Side-chain chemistry at a nanobody interface with a bacterial deaminase-reductase domain

How can one binder satisfy a surface that mixes exposed hydrocarbon, charged side chains and the bare backbone of glycine-rich loops? Covering hydrocarbon releases water favorably, but burying a polar group is costly unless it finds a new partner. Our target, a bacterial bifunctional deaminase-reductase C-terminal domain-containing protein, poses this problem to a nanobody. Everything said here about structures and binding comes from computed predictions, with nothing measured.

The target sequence: MGKVISGISMSLDGFVTGPNVTRERQLGDGGELLHRWLTEPEPEDEALLKRMGAGAGAILMGRRSYDLAEGDGGWGDGGPAGPLPCFVLTHHAPDPATVRAPVFTFVTDGIASAVAQAKAAAGDGVVGVHGASAARQCLAAGLLDEIQIHLAPVLLGAGTGLFEHLGGPVELERTEAIATGNATHLRFRIVR

The starting nanobody: EVQLVESGGGLVQPGGSLRLSCAASGFTFDVFNMYWVRQAPGKGLEWVSEIHPDGKNKKYPQSVRGRFTISRDNAKNTLYLQMNSLRPEDTAVYYCAKGWGPFVSGRNPNELIVRGQGTLVTVSS

Numbering runs sequentially along each chain, without an antibody scheme. Each candidate makes one substitution in the reference, the best design so far, and is compared with it.

The first candidate, p.Thr28Ala in CDR1, is predicted to boost binding. Threonine hydrogen-bonds to target Glu46 through both backbone and side chain. Alanine keeps the backbone bond and rests against the glutamate, suggesting that a close fit matters more here than the hydroxyl. Ala28 enters the reference.

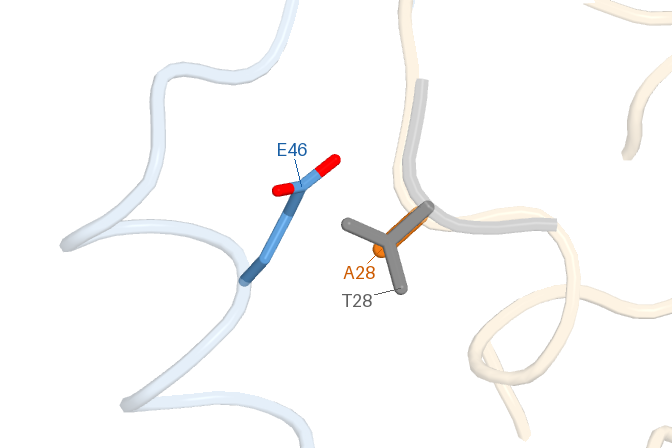
The p.Thr28Ala substitution beside target Glu46, with the old side chain gray, the new one orange and the target blue. Dashes in these pictures mark polar contacts in a single prediction; the text goes by what most predictions agree on, which may be fewer bonds.

In CDR3, p.Glu111Ala is predicted to diminish binding. Glutamate hydrogen-bonds to the backbone of target Gln26 and lies against target Leu27. Alanine, short and nonpolar, makes no lasting contact, which probably accounts for the loss. Glu111 stays.

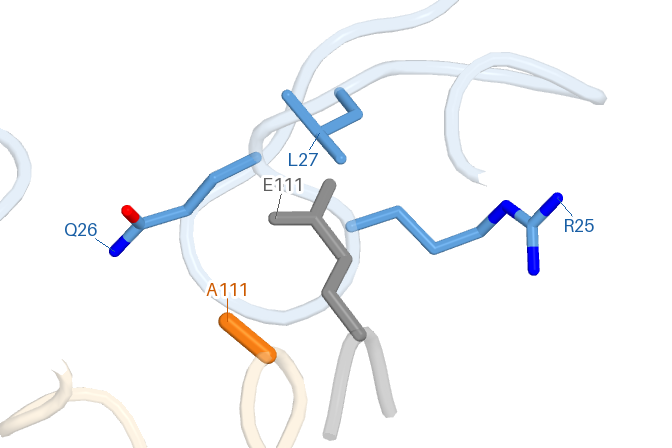
Target Arg25, Gln26 and Leu27 around p.Glu111Ala.

The CDR1 substitution p.Phe32Asn is predicted to be very harmful. The phenyl ring sits against target Pro41, Glu46 and Leu49, whereas the asparagine candidate cannot be placed reliably on the target. A small polar amide is presumably a poor cover for this largely nonpolar patch, and the reference keeps Phe32.

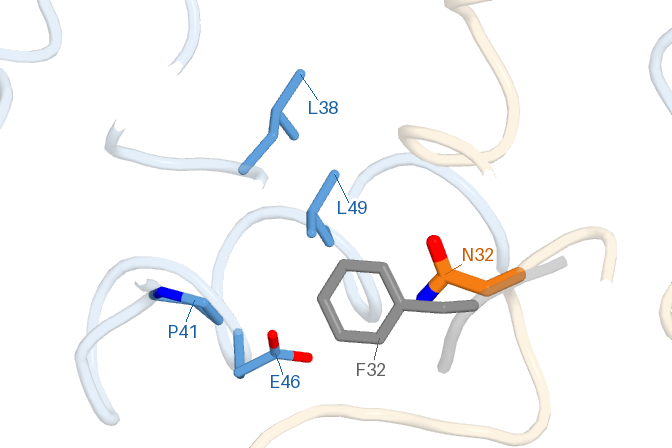
The p.Phe32Asn substitution with target Leu38, Pro41, Glu46 and Leu49.

In CDR2, p.Asn57Thr is predicted to be helpful. Asparagine hydrogen-bonds to the backbone of target Gly78 and Gly79 and touches target Gly82; threonine simply nestles against Gly78 and Gly82. Nearby, binder Lys59 exchanges a bond to the target backbone for a salt bridge with target Glu70, and binder Arg65 no longer sits near the like charge of target Arg100. The benefit may come from this wider resettling. Thr57 is carried forward.

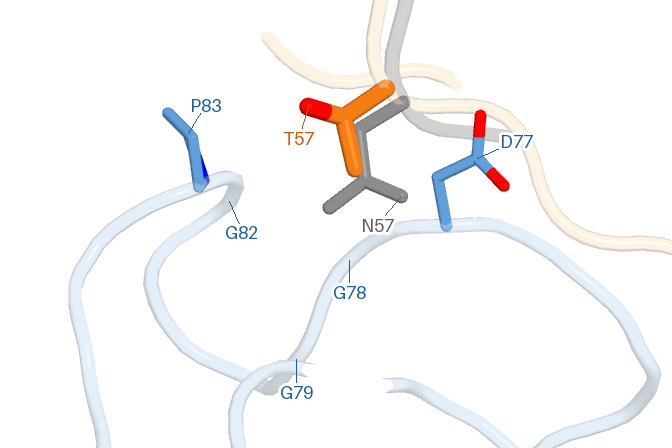
The p.Asn57Thr substitution beside target Asp77, Gly78, Gly79, Gly82 and Pro83.

Shortening a CDR3 side chain with p.Val114Ala is predicted to diminish binding. Valine leans on target Thr39, a contact that alanine does not maintain, and several contacts with the target's glycine-rich loop also lapse. Even a small nonpolar contact may help steady the whole binder. Val114 remains.

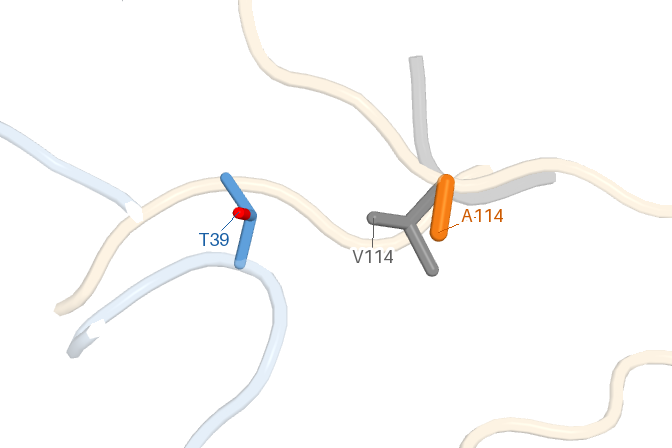
Target Thr39 beside p.Val114Ala.

With p.Phe32Tyr, the change is predicted to be harmless, leaving binding about level. The ring still meets target Glu46 and Leu49, gaining a hydrogen bond to Glu46 while losing contact with target Pro41. These effects may cancel, and the reference is unchanged.

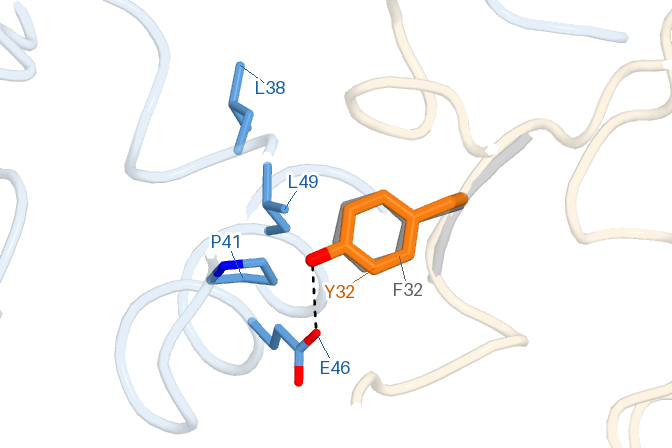
Target Leu38, Pro41, Glu46 and Leu49 around p.Phe32Tyr.

The CDR3 candidate p.Lys98Leu is predicted to diminish binding sharply. Lysine donates a hydrogen bond to the backbone of target Leu38 and lies along target Pro41. Leucine yields no trustworthy model of the complex. It offers hydrocarbon but lacks the reach and the amino group, either of which may be needed. Lys98 is kept.

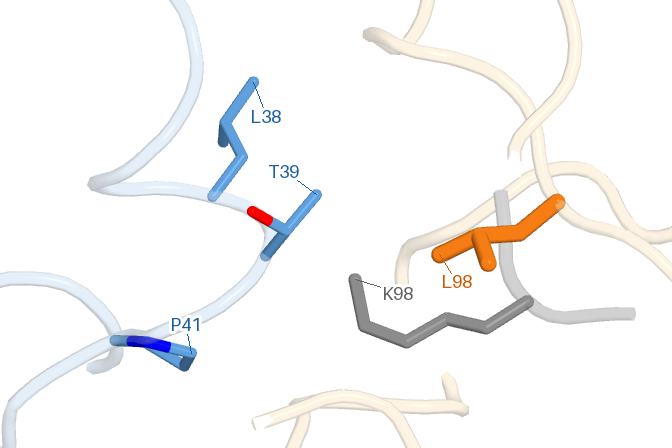
The p.Lys98Leu substitution with target Leu38, Thr39 and Pro41.

Further along CDR3, p.Val104Phe is predicted to be harmless, with no clear gain. Valine only grazes target Pro80, while phenylalanine reaches target Leu38. However, binder Val31 loses target Lys50 and binder His52 loses target Gly82, perhaps offsetting the new contact. The reference retains valine.

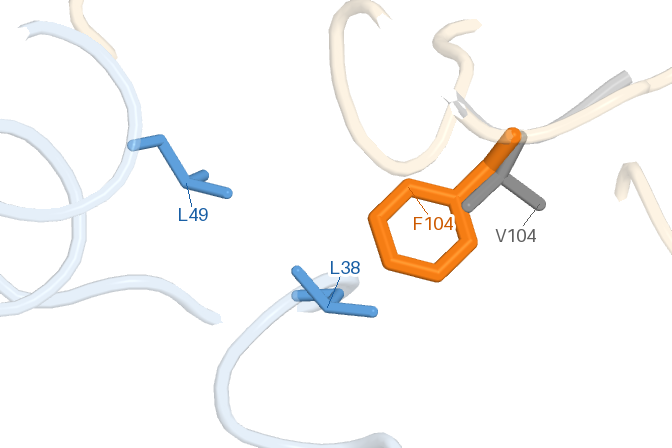
Target Leu38 and Leu49 near p.Val104Phe.

Next door, p.Phe103Val is predicted to be harmful. The ring fits against target Met52, Gly53, Ala56 and Ala81, a nonpolar surface on which valine finds no steady hold. The binder shifts, making new contacts with target Leu27 and His35 but losing the salt bridge from its Lys59. Valine seems too small to fill this space, so Phe103 stays.

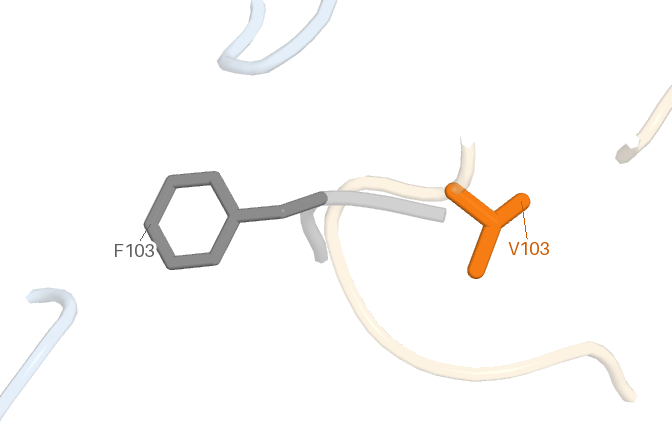
The p.Phe103Val substitution, with the old binder laid onto the new pose.

Also in CDR3, p.Arg107Tyr is predicted to diminish binding. Arginine hydrogen-bonds to the backbone of target Ala69 and pairs with target Glu70; tyrosine merely brushes target Leu27. The backbone bond between binder Tyr60 and target Trp75 also disappears, so the cost may lie in how the bulky ring disturbs neighboring contacts. Arg107 is retained.

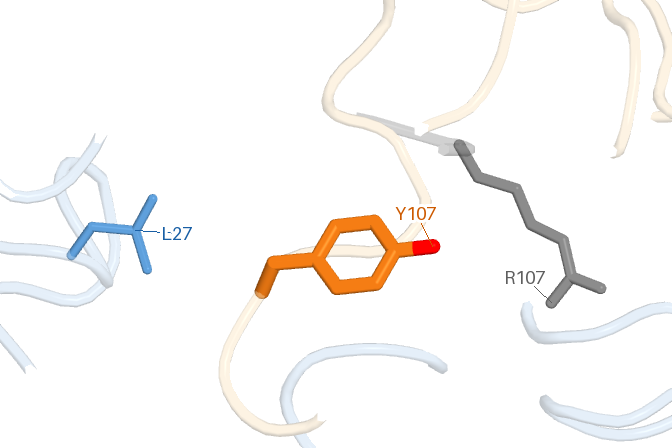
The p.Arg107Tyr substitution near target Leu27, with the old binder laid onto the new pose.

Back in CDR1, p.Ala28Lys is predicted to be severely harmful. Alanine sits against target Glu46, so a positive charge might look attractive, yet the lysine candidate has no dependable placement. A long side chain may simply not fit where the binder's backbone approaches so closely. Ala28 stays.

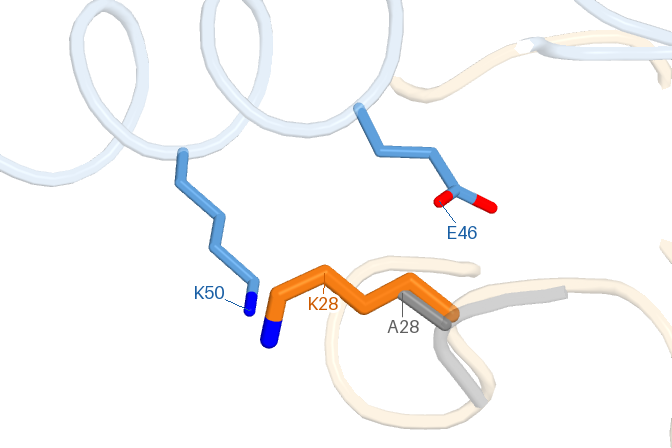
The p.Ala28Lys candidate laid onto the earlier design's pose, beside target Glu46 and Lys50.

At the same position, p.Ala28Asn is predicted to diminish binding greatly. Asparagine preserves both the backbone bond and the contact with target Glu46, so its own contacts do not explain the result. Binder Asp30 and Val31, however, both lose hold of target Lys50, suggesting that a larger polar residue unsettles CDR1. The reference stands.

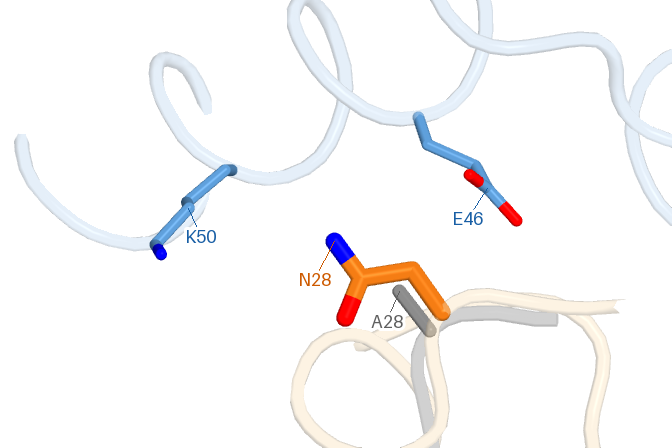
Target Glu46 and Lys50 beside p.Ala28Asn.

The candidate p.Arg107His is predicted to be harmless, with binding essentially unchanged. Histidine gives up arginine's hydrogen bond to target Ala69 and salt bridge with target Glu70, and only skims Ala69. Those bonds therefore appear dispensable, and their loss alone is unlikely to explain the tyrosine result. Arginine remains in the reference.

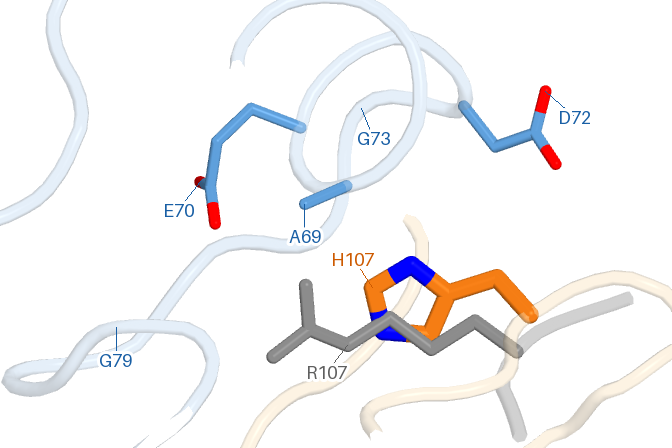
The p.Arg107His substitution among target Ala69, Glu70, Asp72, Gly73 and Gly79.

Introducing a branched side chain with p.Phe32Val is predicted to be very harmful. Valine sustains none of the ring's contacts with target Pro41, Glu46 and Leu49, and binder Asp30 loses its salt bridge with target Lys50. Nonpolar character alone seems insufficient here. Phe32 is kept.

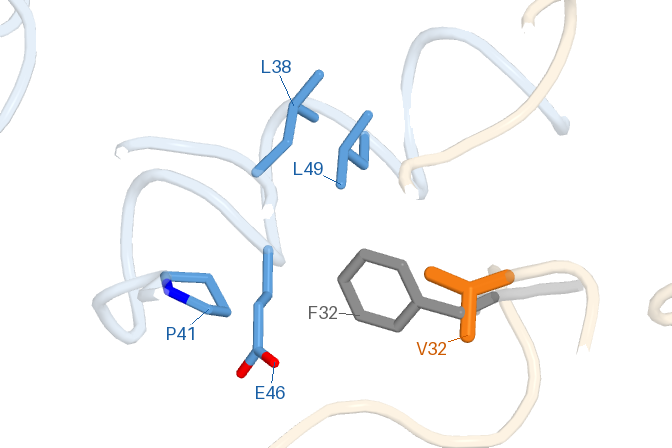
The p.Phe32Val substitution facing target Leu38, Pro41, Glu46 and Leu49.

In CDR3, p.Phe103Pro is predicted to diminish binding steeply. Proline touches target Pro80 and Ala81 but abandons target Met52, Gly53 and Ala56, and the binder shifts. Like valine, it lacks the aromatic ring's reach, and its constrained backbone may add a further penalty. The candidate is set aside.

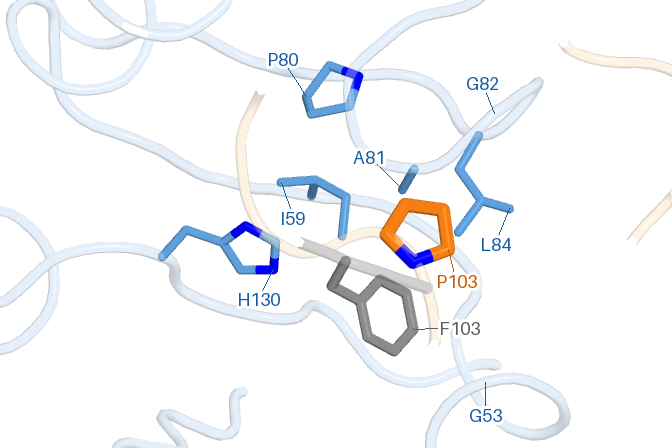
Target Gly53, Ile59, Pro80, Ala81, Gly82, Leu84 and His130 around p.Phe103Pro.

In CDR2, p.Pro53Val is predicted to boost binding. Neither residue makes sustained contact with the target, so direct contacts offer no explanation. Neighboring binder His52 gains contact with target Pro83 and loses a hydrogen bond to the backbone of target Gly82, hinting that the loop settles differently without proline. Val53 joins the reference.

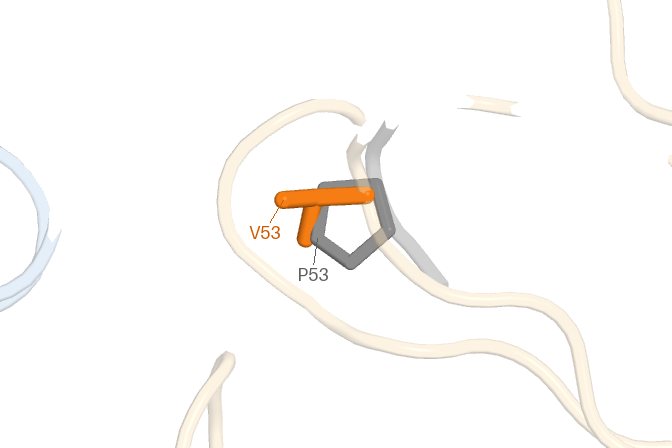
The old and new side chains of p.Pro53Val.

The substitution p.Phe32Leu is predicted to be strongly harmful. Where phenylalanine spans target Pro41, Glu46 and Leu49, leucine scarcely reaches Leu49, and the distant salt bridge from binder Lys59 to target Glu70 is lost. Since only tyrosine matches phenylalanine among the residues tried, this patch appears to need a broad, flat ring. Phe32 stays.

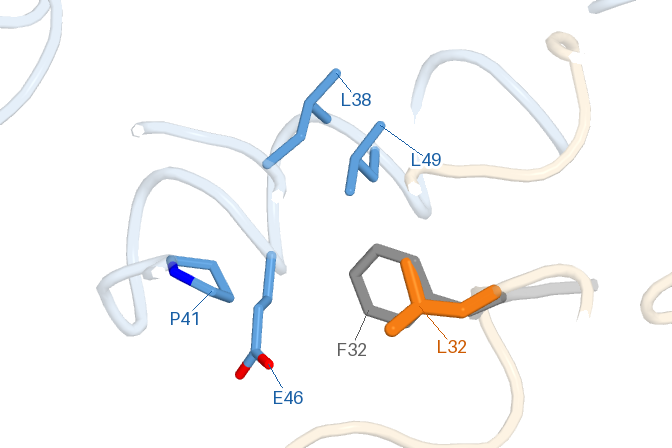
Target Leu38, Pro41, Glu46 and Leu49 beside p.Phe32Leu.

The best design of the series is p.Thr28Ala/p.Pro53Val/p.Asn57Thr, a combination predicted to boost binding greatly over the start, with a confidently modelled interface.

Its sequence: EVQLVESGGGLVQPGGSLRLSCAASGFAFDVFNMYWVRQAPGKGLEWVSEIHVDGKTKKYPQSVRGRFTISRDNAKNTLYLQMNSLRPEDTAVYYCAKGWGPFVSGRNPNELIVRGQGTLVTVSS

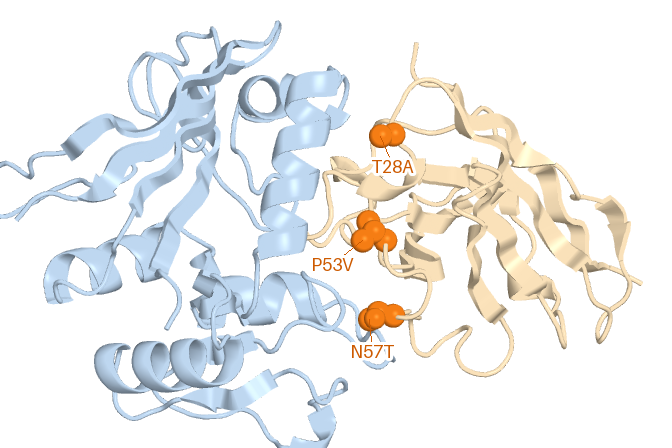
The whole final complex, with the target pale blue, the binder pale orange and side chains that differ from the start as orange spheres.

What, then, does this target want? The predictions favor aromatic rings at binder positions 32 and 103: phenylalanine or tyrosine against target Glu46 and Leu49, and phenylalanine against target Met52, Gly53 and Ala56. They favor Lys98 bonding to the backbone of target Leu38, valine at 114 against target Thr39, and glutamate over alanine at 111. Binder Trp100 covers target Leu27, His35, Leu38 and Thr39, while binder Lys59 and Tyr60 hold the glycine-rich loop, although no substitution tests these residues.

Around this core, the predictions prefer a small alanine at binder position 28, threonine at 57 and valine over proline at 53, while tolerating phenylalanine at 104 and histidine at 107. They argue against removing the ring at 32 or 103, putting leucine at 98, enlarging residue 28 or placing tyrosine at 107.